The target is a DUF4254 domain-containing protein from Nocardia, possibly a single domain of it.

Target sequence: MIAIGPTADLPSKYQLLHACRGSVPAGHPLLDGAHRLAVLHARRWSSDRDGVDVVDQARTLLIAELDRWVTGRFPPAHGAASIHTETLGAVIDRLAYYTAAAEAAPNAAELRCLWRKLGELAVAYSDLAAEVRRGVRRLPGCS

Starting nanobody binder, numbered sequentially along the chain: DVQLVESGGGLVQPGGSLRLSCAASESTIKDYAMAWYRQGPGEQRELVAVIFTDGYTVYADSVKGRFTISRDNAKNMVYLLMSNLRPEDTAVYYCNRGRTAPWGQGTQVTVSS

Predicted starting complex, target first:
């Protein structure tokens, strides 16, 4: 059982990956959000055009909720500029996508590709989380 | 095309409750995720709640714990139970299966003391 509390720090990349797969009990807003986003990504595949639209709107709501929690818990440092970078909610959404896609992968080649992307995103999450804890946000890598 | 008719709106005091209904007339809703939206004065229409075919639900943070979406596939109905209503919940409420599907007329909810 991974410890969870209402004033908890940001989860580790491992906690998030487990939550996307439903392996971590609910309680942390970001872990709950990760699991819910993974469920939504899985539902997207069985949806028609209108259903895809509804799923994508629901994901947008959840991403915004996660980002509000992050900002409320880890406000930017005094004088830090608000930057249009990929947010923690957006990175968590992509982790959830690739987790759901990997669980549905039709063959080993696709699975290996998805796992590689999960690894890259997990590192990106850890880097961004460290910046968020310090109250610093980076500019996008391309201007 | 599916015709959706929203009803159950009205004027209520803060803290009050309402139950909105959405009736589909032409085809069954059982195969679709269904959603409630709302549009306040001078605002864009926003998603309030979603219910999927298996009963999984998603709520906007502003209504979580106060609103409950449900469906009755046999009656071809979707519901929104709203409790502990606040002035900021004042809006026209719409039911739909996606933003590109035709919209009904909506049902007005007004929360005022």
């Amino acid at each position: 059982m991974i410890a969870i509390g209402p004033t908890a720090d940001l989860p580790s990349k491992y906690q998030l990956l487990h939550a996307c797969r439903g392996s971590v009990p609910a309680g942390h807003p970001l872990l709950d959000g990760a699991h819910r986003l993974a469920v939504l990504h899985a539902r997207r595949w069985s949806s028609d055009r209108d259903g895809v639209d509804v799923v994508d709107q629901a994901r947008t709501l959840l991403i915004a909720e996660l980002d509000r929690w992050v900002t409320g818990r880890f406000p930017p440092a005094h004088g830090a500029a608000s930057i249009h970078t990929e947010t923690l909610g957006a990175v968590i959404d992509r982790l959830a996508y690739y987790t759901a896609a990997a669980e549905a992968a039709p063959n080993a080649a696709e699975l290996r590709c998805l796992w590689r992307k999960l690894g890259e995103l997990a590192v990106a999450y850890s880097d961004l989380a460290a910046e968020v804890r310090r109250g610093v946000r980076r500019l996008p890598g391309c201007s | 095309d599916v015709q959706l008719v929203e009803s159950g709106g009205g004027l209520v005091q803060p803290g009050g409750s309402l139950r909105l209904s959405c009736a589909a007339s032409e085809s069954t809703i059982k195969d679709y995720a269904m959603a409630w939206y709302r549009q306040g004065p001078g605002e864009q229409r926003e998603l309030v709640a979603v219910i999927f075919t298996d009963g999984y639900t998603v709520y906007a943070d502003s209504v979580k714990g106060r609103f409950t979406i449900s469906r009755d596939n046999a009656k071809n109905m979707v519901y929104l139970l709203m409790s502990n209503l606040r002035p900021e919940d004042t809006a026209v409420y719409y039911c739909n299966r996606g933003r590109t599907a035709p919209w009904g007329q909506g049902t007005q909810v007004t929360v005022s003391s």

However plausible they seem, all structures and binding effects here are computed, not measured.

Checked in silico, Y59→F with G98→V looks like a large downgrade from the starting design. The binder's Y59, in CDR2, only grazes the target's L61, while G98, in CDR3, lies lightly against the target's D50, D53 and V54. The variant has no reliable docked structure. A branched side chain may crowd the space glycine leaves, but this round cannot separate the two replacements.

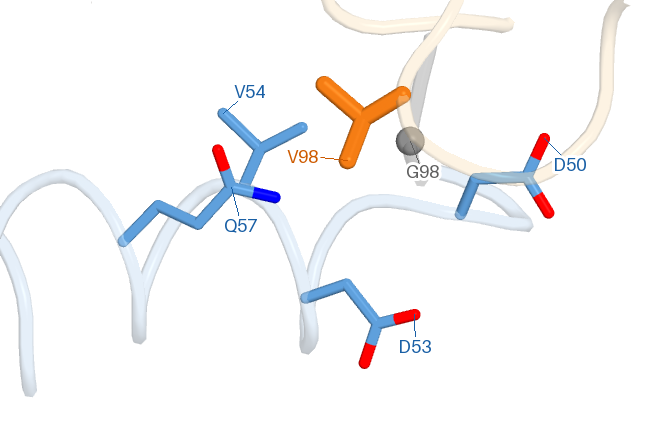
G98→V beside the target's D50, D53, V54 and Q57, with the old side chain gray, the new one orange and target residues blue. Throughout, dashed lines are the polar contacts of just the one model drawn; the discussion ignores those that don't recur across predictions.

For the binder in complex with the target, R97→W is predicted to reduce affinity. In CDR3, arginine lies against the target's D50 and forms a salt bridge with it, whereas tryptophan finds no lasting partner. The binder's R99 also loses its hold on the target's D53. New contacts from the binder's D31 and Y32 to the target's R49, and from A33 to the target's D50, apparently fail to compensate.

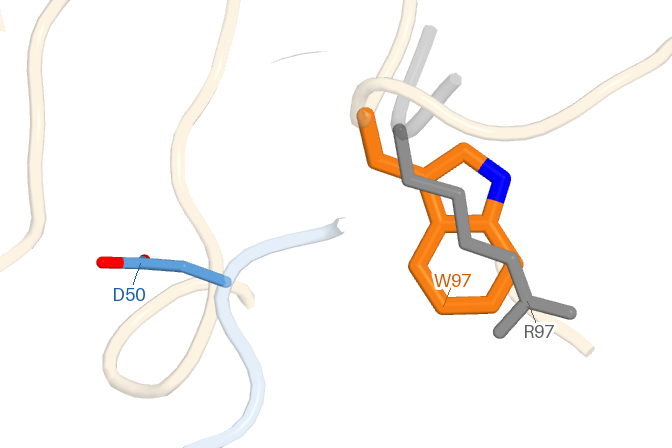
R97→W with the target's D50.

Seemingly, the T100→S variant's predicted affinity is far lower than that of the running best. This CDR3 threonine hydrogen-bonds to the target's R49 and D50. Serine keeps only the D50 bond, and the binder's R99 stops packing against the target's D53. Threonine's methyl group may help orient the loop, though these contacts hardly account for so large a drop.

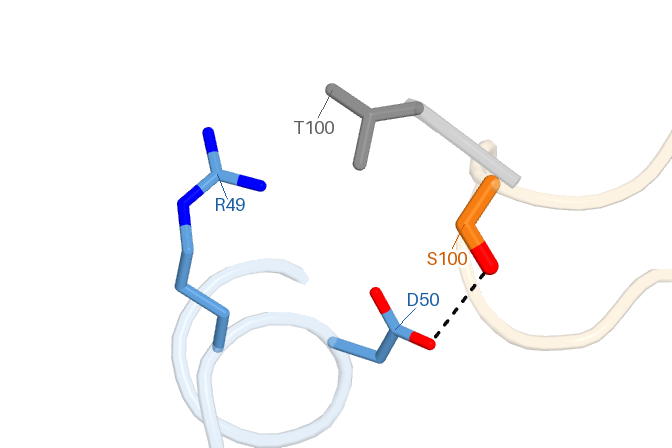
T100→S with the target's R49 and D50.

Here's what V50→I does to this binder: it lowers predicted affinity. The CDR2 valine rests on the target's V54. Isoleucine keeps that contact and reaches the target's A58, but the binder's Y56 comes away from the target's R43. The extra carbon may shift how CDR2 sits, so an added hydrophobic contact need not be a gain.

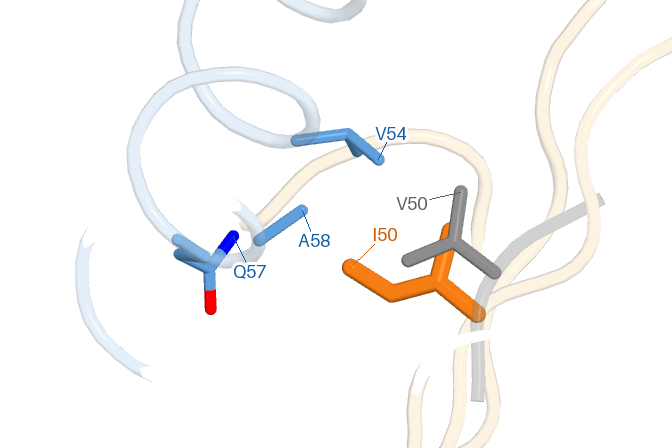
V50→I with the target's V54, Q57 and A58.

Tested computationally, D54→N with Y59→F looks like a downgrade. The binder's D54, in CDR2, forms a salt bridge with the target's R43, which neutral asparagine only brushes, and the binder's Y56 also loses its packing there. F59 grazes the target's L61 just as tyrosine does, making the missing charge the likelier cause. This variant still docks with F59, which casts more suspicion on G98→V in the first round.

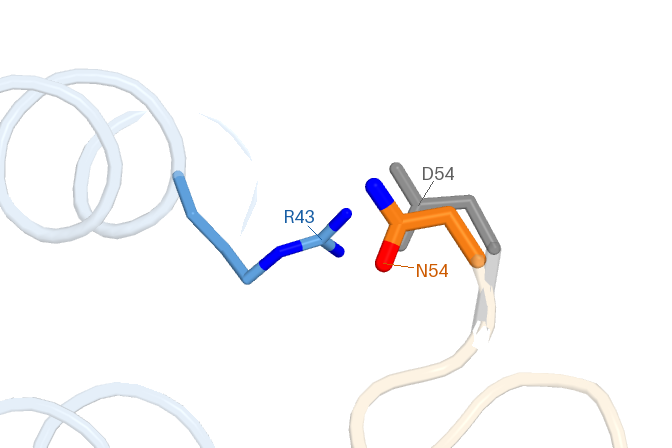
D54→N with the target's R43.

In the modelled complex, R97→K is an affinity-reducing replacement. Lysine keeps the positive charge but loses both the salt bridge and the packing with the target's D50, retaining only a faint touch on the target's V54. Since tryptophan also fares worse, the position seems to need arginine's reach and flat guanidinium group.

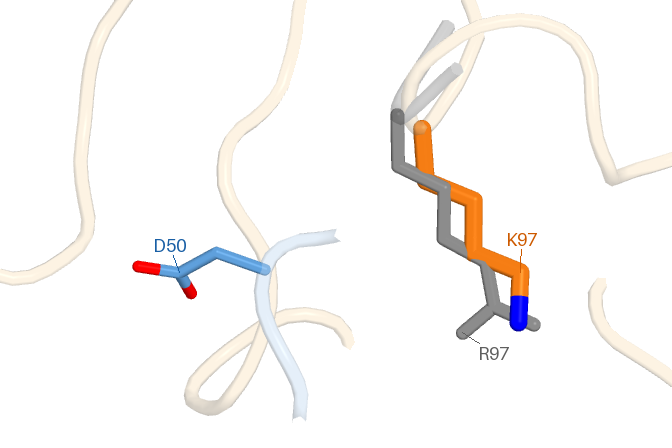
R97→K with the target's D50.

With G98→F and A101→T, predicted affinity appears far lower than that of the running best. Both original CDR3 residues make only marginal contact, G98 with the target's D50, D53 and V54, and A101 with D50. The variant cannot be placed on the target with confidence. Crowding at the binder's position 98 would fit both this result and the valine one, although neither replacement is tested alone.

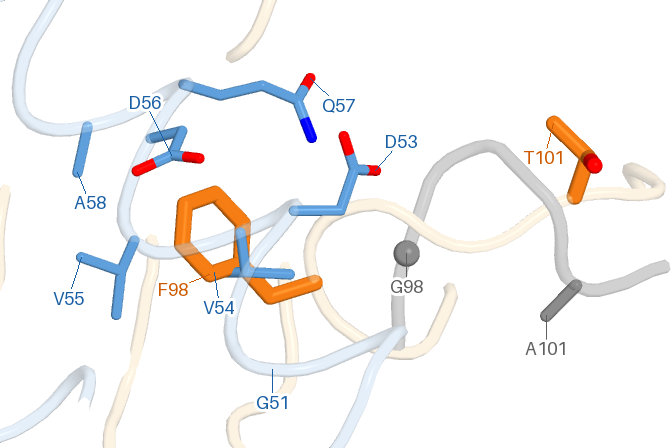
G98→F and A101→T laid onto the earlier design's pose, with the target's G51 and D53 through A58.

Here's what R99→L with T100→D does in the model: it lowers affinity sharply. The binder's R99 holds the target's D53 through a salt bridge and a backbone hydrogen bond, and packs against D53 and Q57. T100 bonds to the target's R49 and D50. No dependable binding geometry emerges for the variant. Removing a positive charge and adding a negative one probably suits this acidic patch poorly.

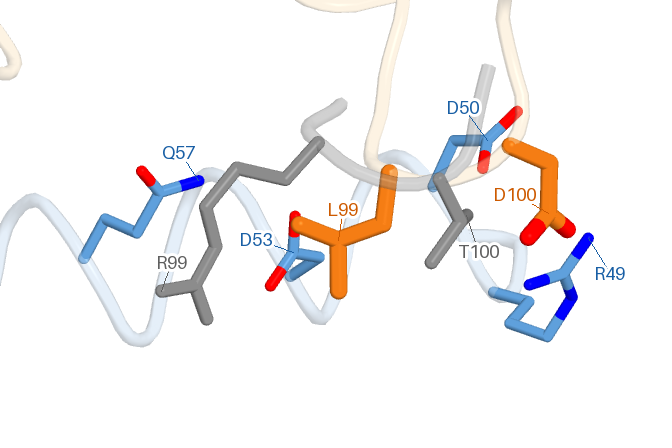
R99→L and T100→D laid onto the earlier design's pose, with the target's R49, D50, D53 and Q57.

Run in silico, Y56→Q with G98→M looks like a major downgrade. The binder's Y56 lays its ring against the target's R43, and G98 sits close to the target's D50 and D53. With glutamine and methionine, the docking is too uncertain to read contacts from. Either the lost ring or another sizeable hydrophobic side chain at position 98 could be responsible.

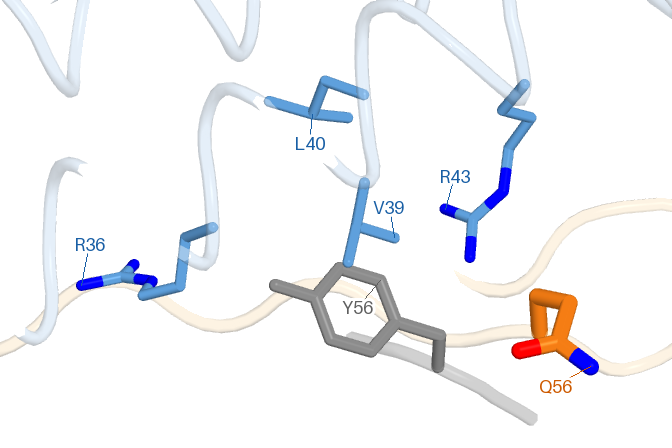
Y56→Q with the target's R36, V39, L40 and R43.

For the bound nanobody, V58→I is computed to reduce affinity. This CDR2 valine fits against the target's A58 and L62, while isoleucine merely skims the target's L40 and A58. As at the binder's position 50, the helical surface seems to accommodate valine better than its longer relative.

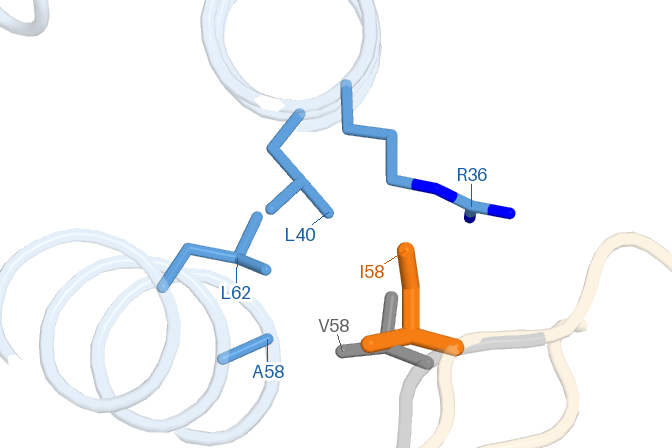
V58→I with the target's R36, L40, A58 and L62.

The variant carrying D54→E and T100→G seems to have far lower predicted affinity than the running best. Beforehand, the binder's D54 pairs with the target's R43, and T100 bonds to the target's R49 and D50. Afterwards, the model offers no trustworthy complex. Glutamate keeps the charge but adds length, while glycine removes the hydroxyl and may loosen CDR3. Serine alone at position 100 is already costly, so this result says little about glutamate.

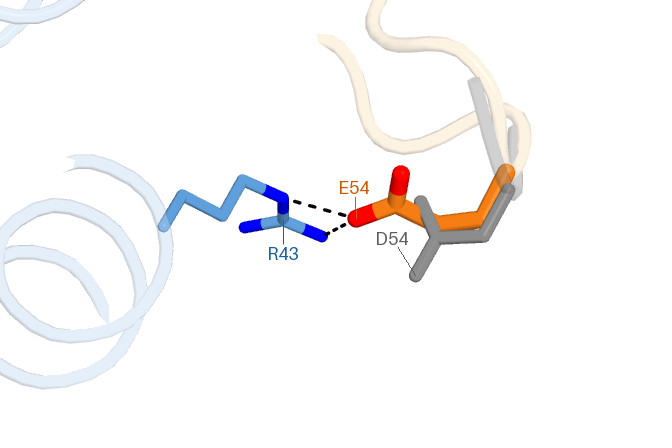
D54→E with the target's R43.

Here's what R99→Q does to the binder: it lowers computed affinity. Glutamine keeps arginine's packing against the target's Q57 but gives up every contact with D53. The binder's R97 also loses its salt bridge to the target's D50, suggesting that the two arginines support each other's placement.

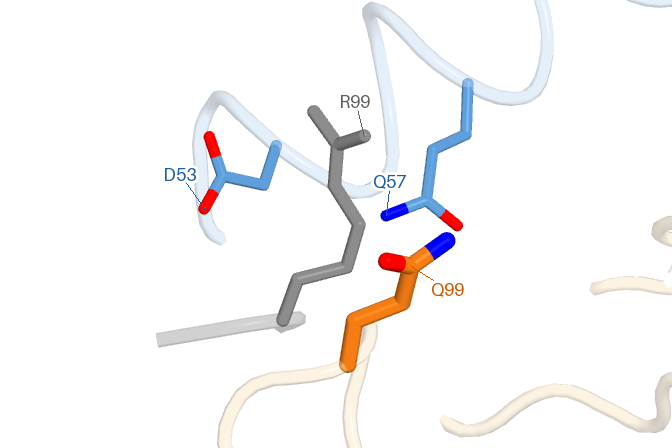
R99→Q with the target's D53 and Q57.

Checked in silico, G98→S looks like an upgrade. Where glycine only skirts the target's D50, D53 and V54, serine hydrogen-bonds to D50 and nestles against D50 and D53. The binder's T100 loses its own bond to D50. A small hydroxyl-bearing side chain seems to suit this tight, acidic spot, where the larger hydrophobic ones may not fit. This variant becomes the running best.

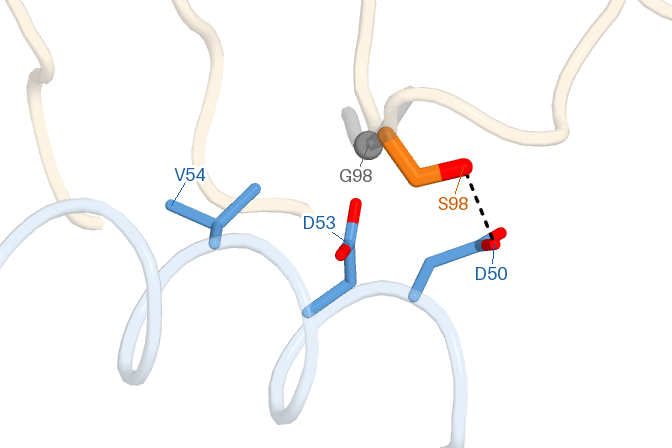
G98→S with the target's D50, D53 and V54.

In the complex carrying S98, Y56→F is predicted to enhance affinity. Tyrosine leans on the target's R43, whereas phenylalanine packs against the target's R36 and L40. Dropping the hydroxyl may let the ring settle onto the leucine and the aliphatic stem of R36. F56 is carried forward with S98.

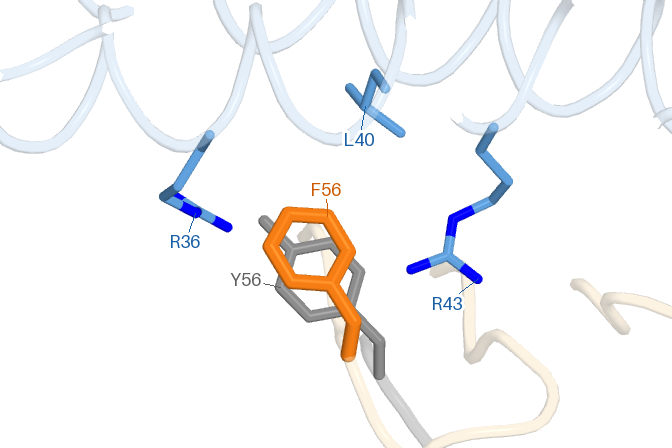
Y56→F with the target's R36, L40 and R43.

Seemingly, Y32→R with F52→W gives higher predicted affinity than the running best. In CDR1, tyrosine scarcely reaches the target's loop residue D48, but arginine forms a salt bridge with it. In CDR2, tryptophan keeps phenylalanine's contacts with the target's L40, R43 and V55 and adds V54, which the binder's A33 no longer packs against. Both the charge pair and the broader ring could help, and neither can be credited alone. Both replacements are kept.

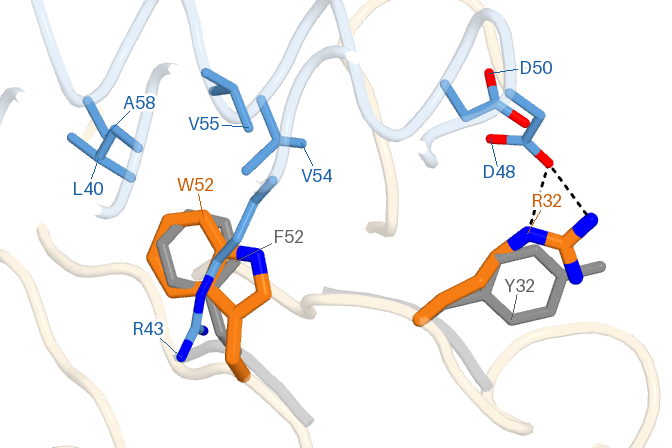
F52→W and Y32→R with the target's L40, R43, D48, D50, V54, V55 and A58.

The best design overall combines Y32→R, F52→W, Y56→F and G98→S. It is predicted to bind far better than the starting design, and its interface is modelled with confidence.

Final sequence: DVQLVESGGGLVQPGGSLRLSCAASESTIKDRAMAWYRQGPGEQRELVAVIWTDGFTVYADSVKGRFTISRDNAKNMVYLLMSNLRPEDTAVYYCNRSRTAPWGQGTQVTVSS

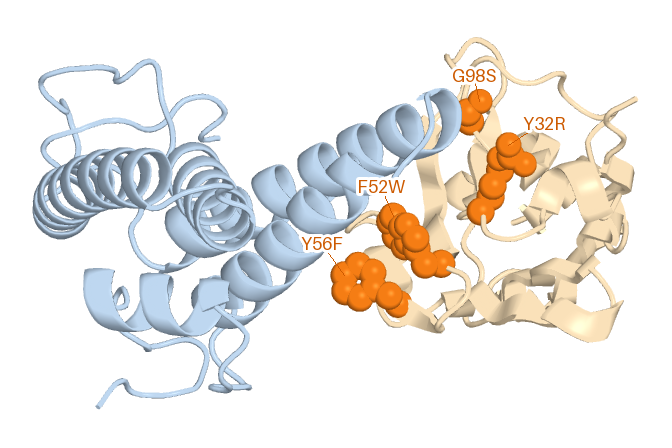
The final complex, with the target pale blue, the binder pale orange and the side chains that differ from the start as orange spheres.

At the target's acidic patch, the predictions favor arginines at the binder's positions 97 and 99, pairing with D50 and D53, and a small hydrogen-bonding serine between them. The binder's R32 extends that pairing to the target's D48, though it is tested only alongside W52.

On the target's helices, the predictions favor aromatic rings and compact valines. In the final model, the binder's W52 covers the target's L40, R43, V54 and V55, and F56 spans R36, V39, L40 and R43. The binder's V50 meets the target's V54, its V58 meets A58, L61 and L62, and its D54 supplies a negative partner for R43.

The binder's framework also takes part, although these positions are untested. Y37, L47 and A60 cover the target's Q57 and L61, while D61 and K64 form salt bridges with the target's R68 and E65, respectively. Each of those two also sits near a like charge on the target, D61 near E65 and K64 near R36.

The predictions argue against isoleucine at the binder's positions 50 and 58 and against replacing either R97 or R99, even with lysine at 97. They also discourage large hydrophobic residues at 98 and a neutral residue at 54, on evidence from paired replacements only. The binder's T100 is safest kept, since every variant that alters it fares far worse in the predictions, even though it has no steady target contact in the final model.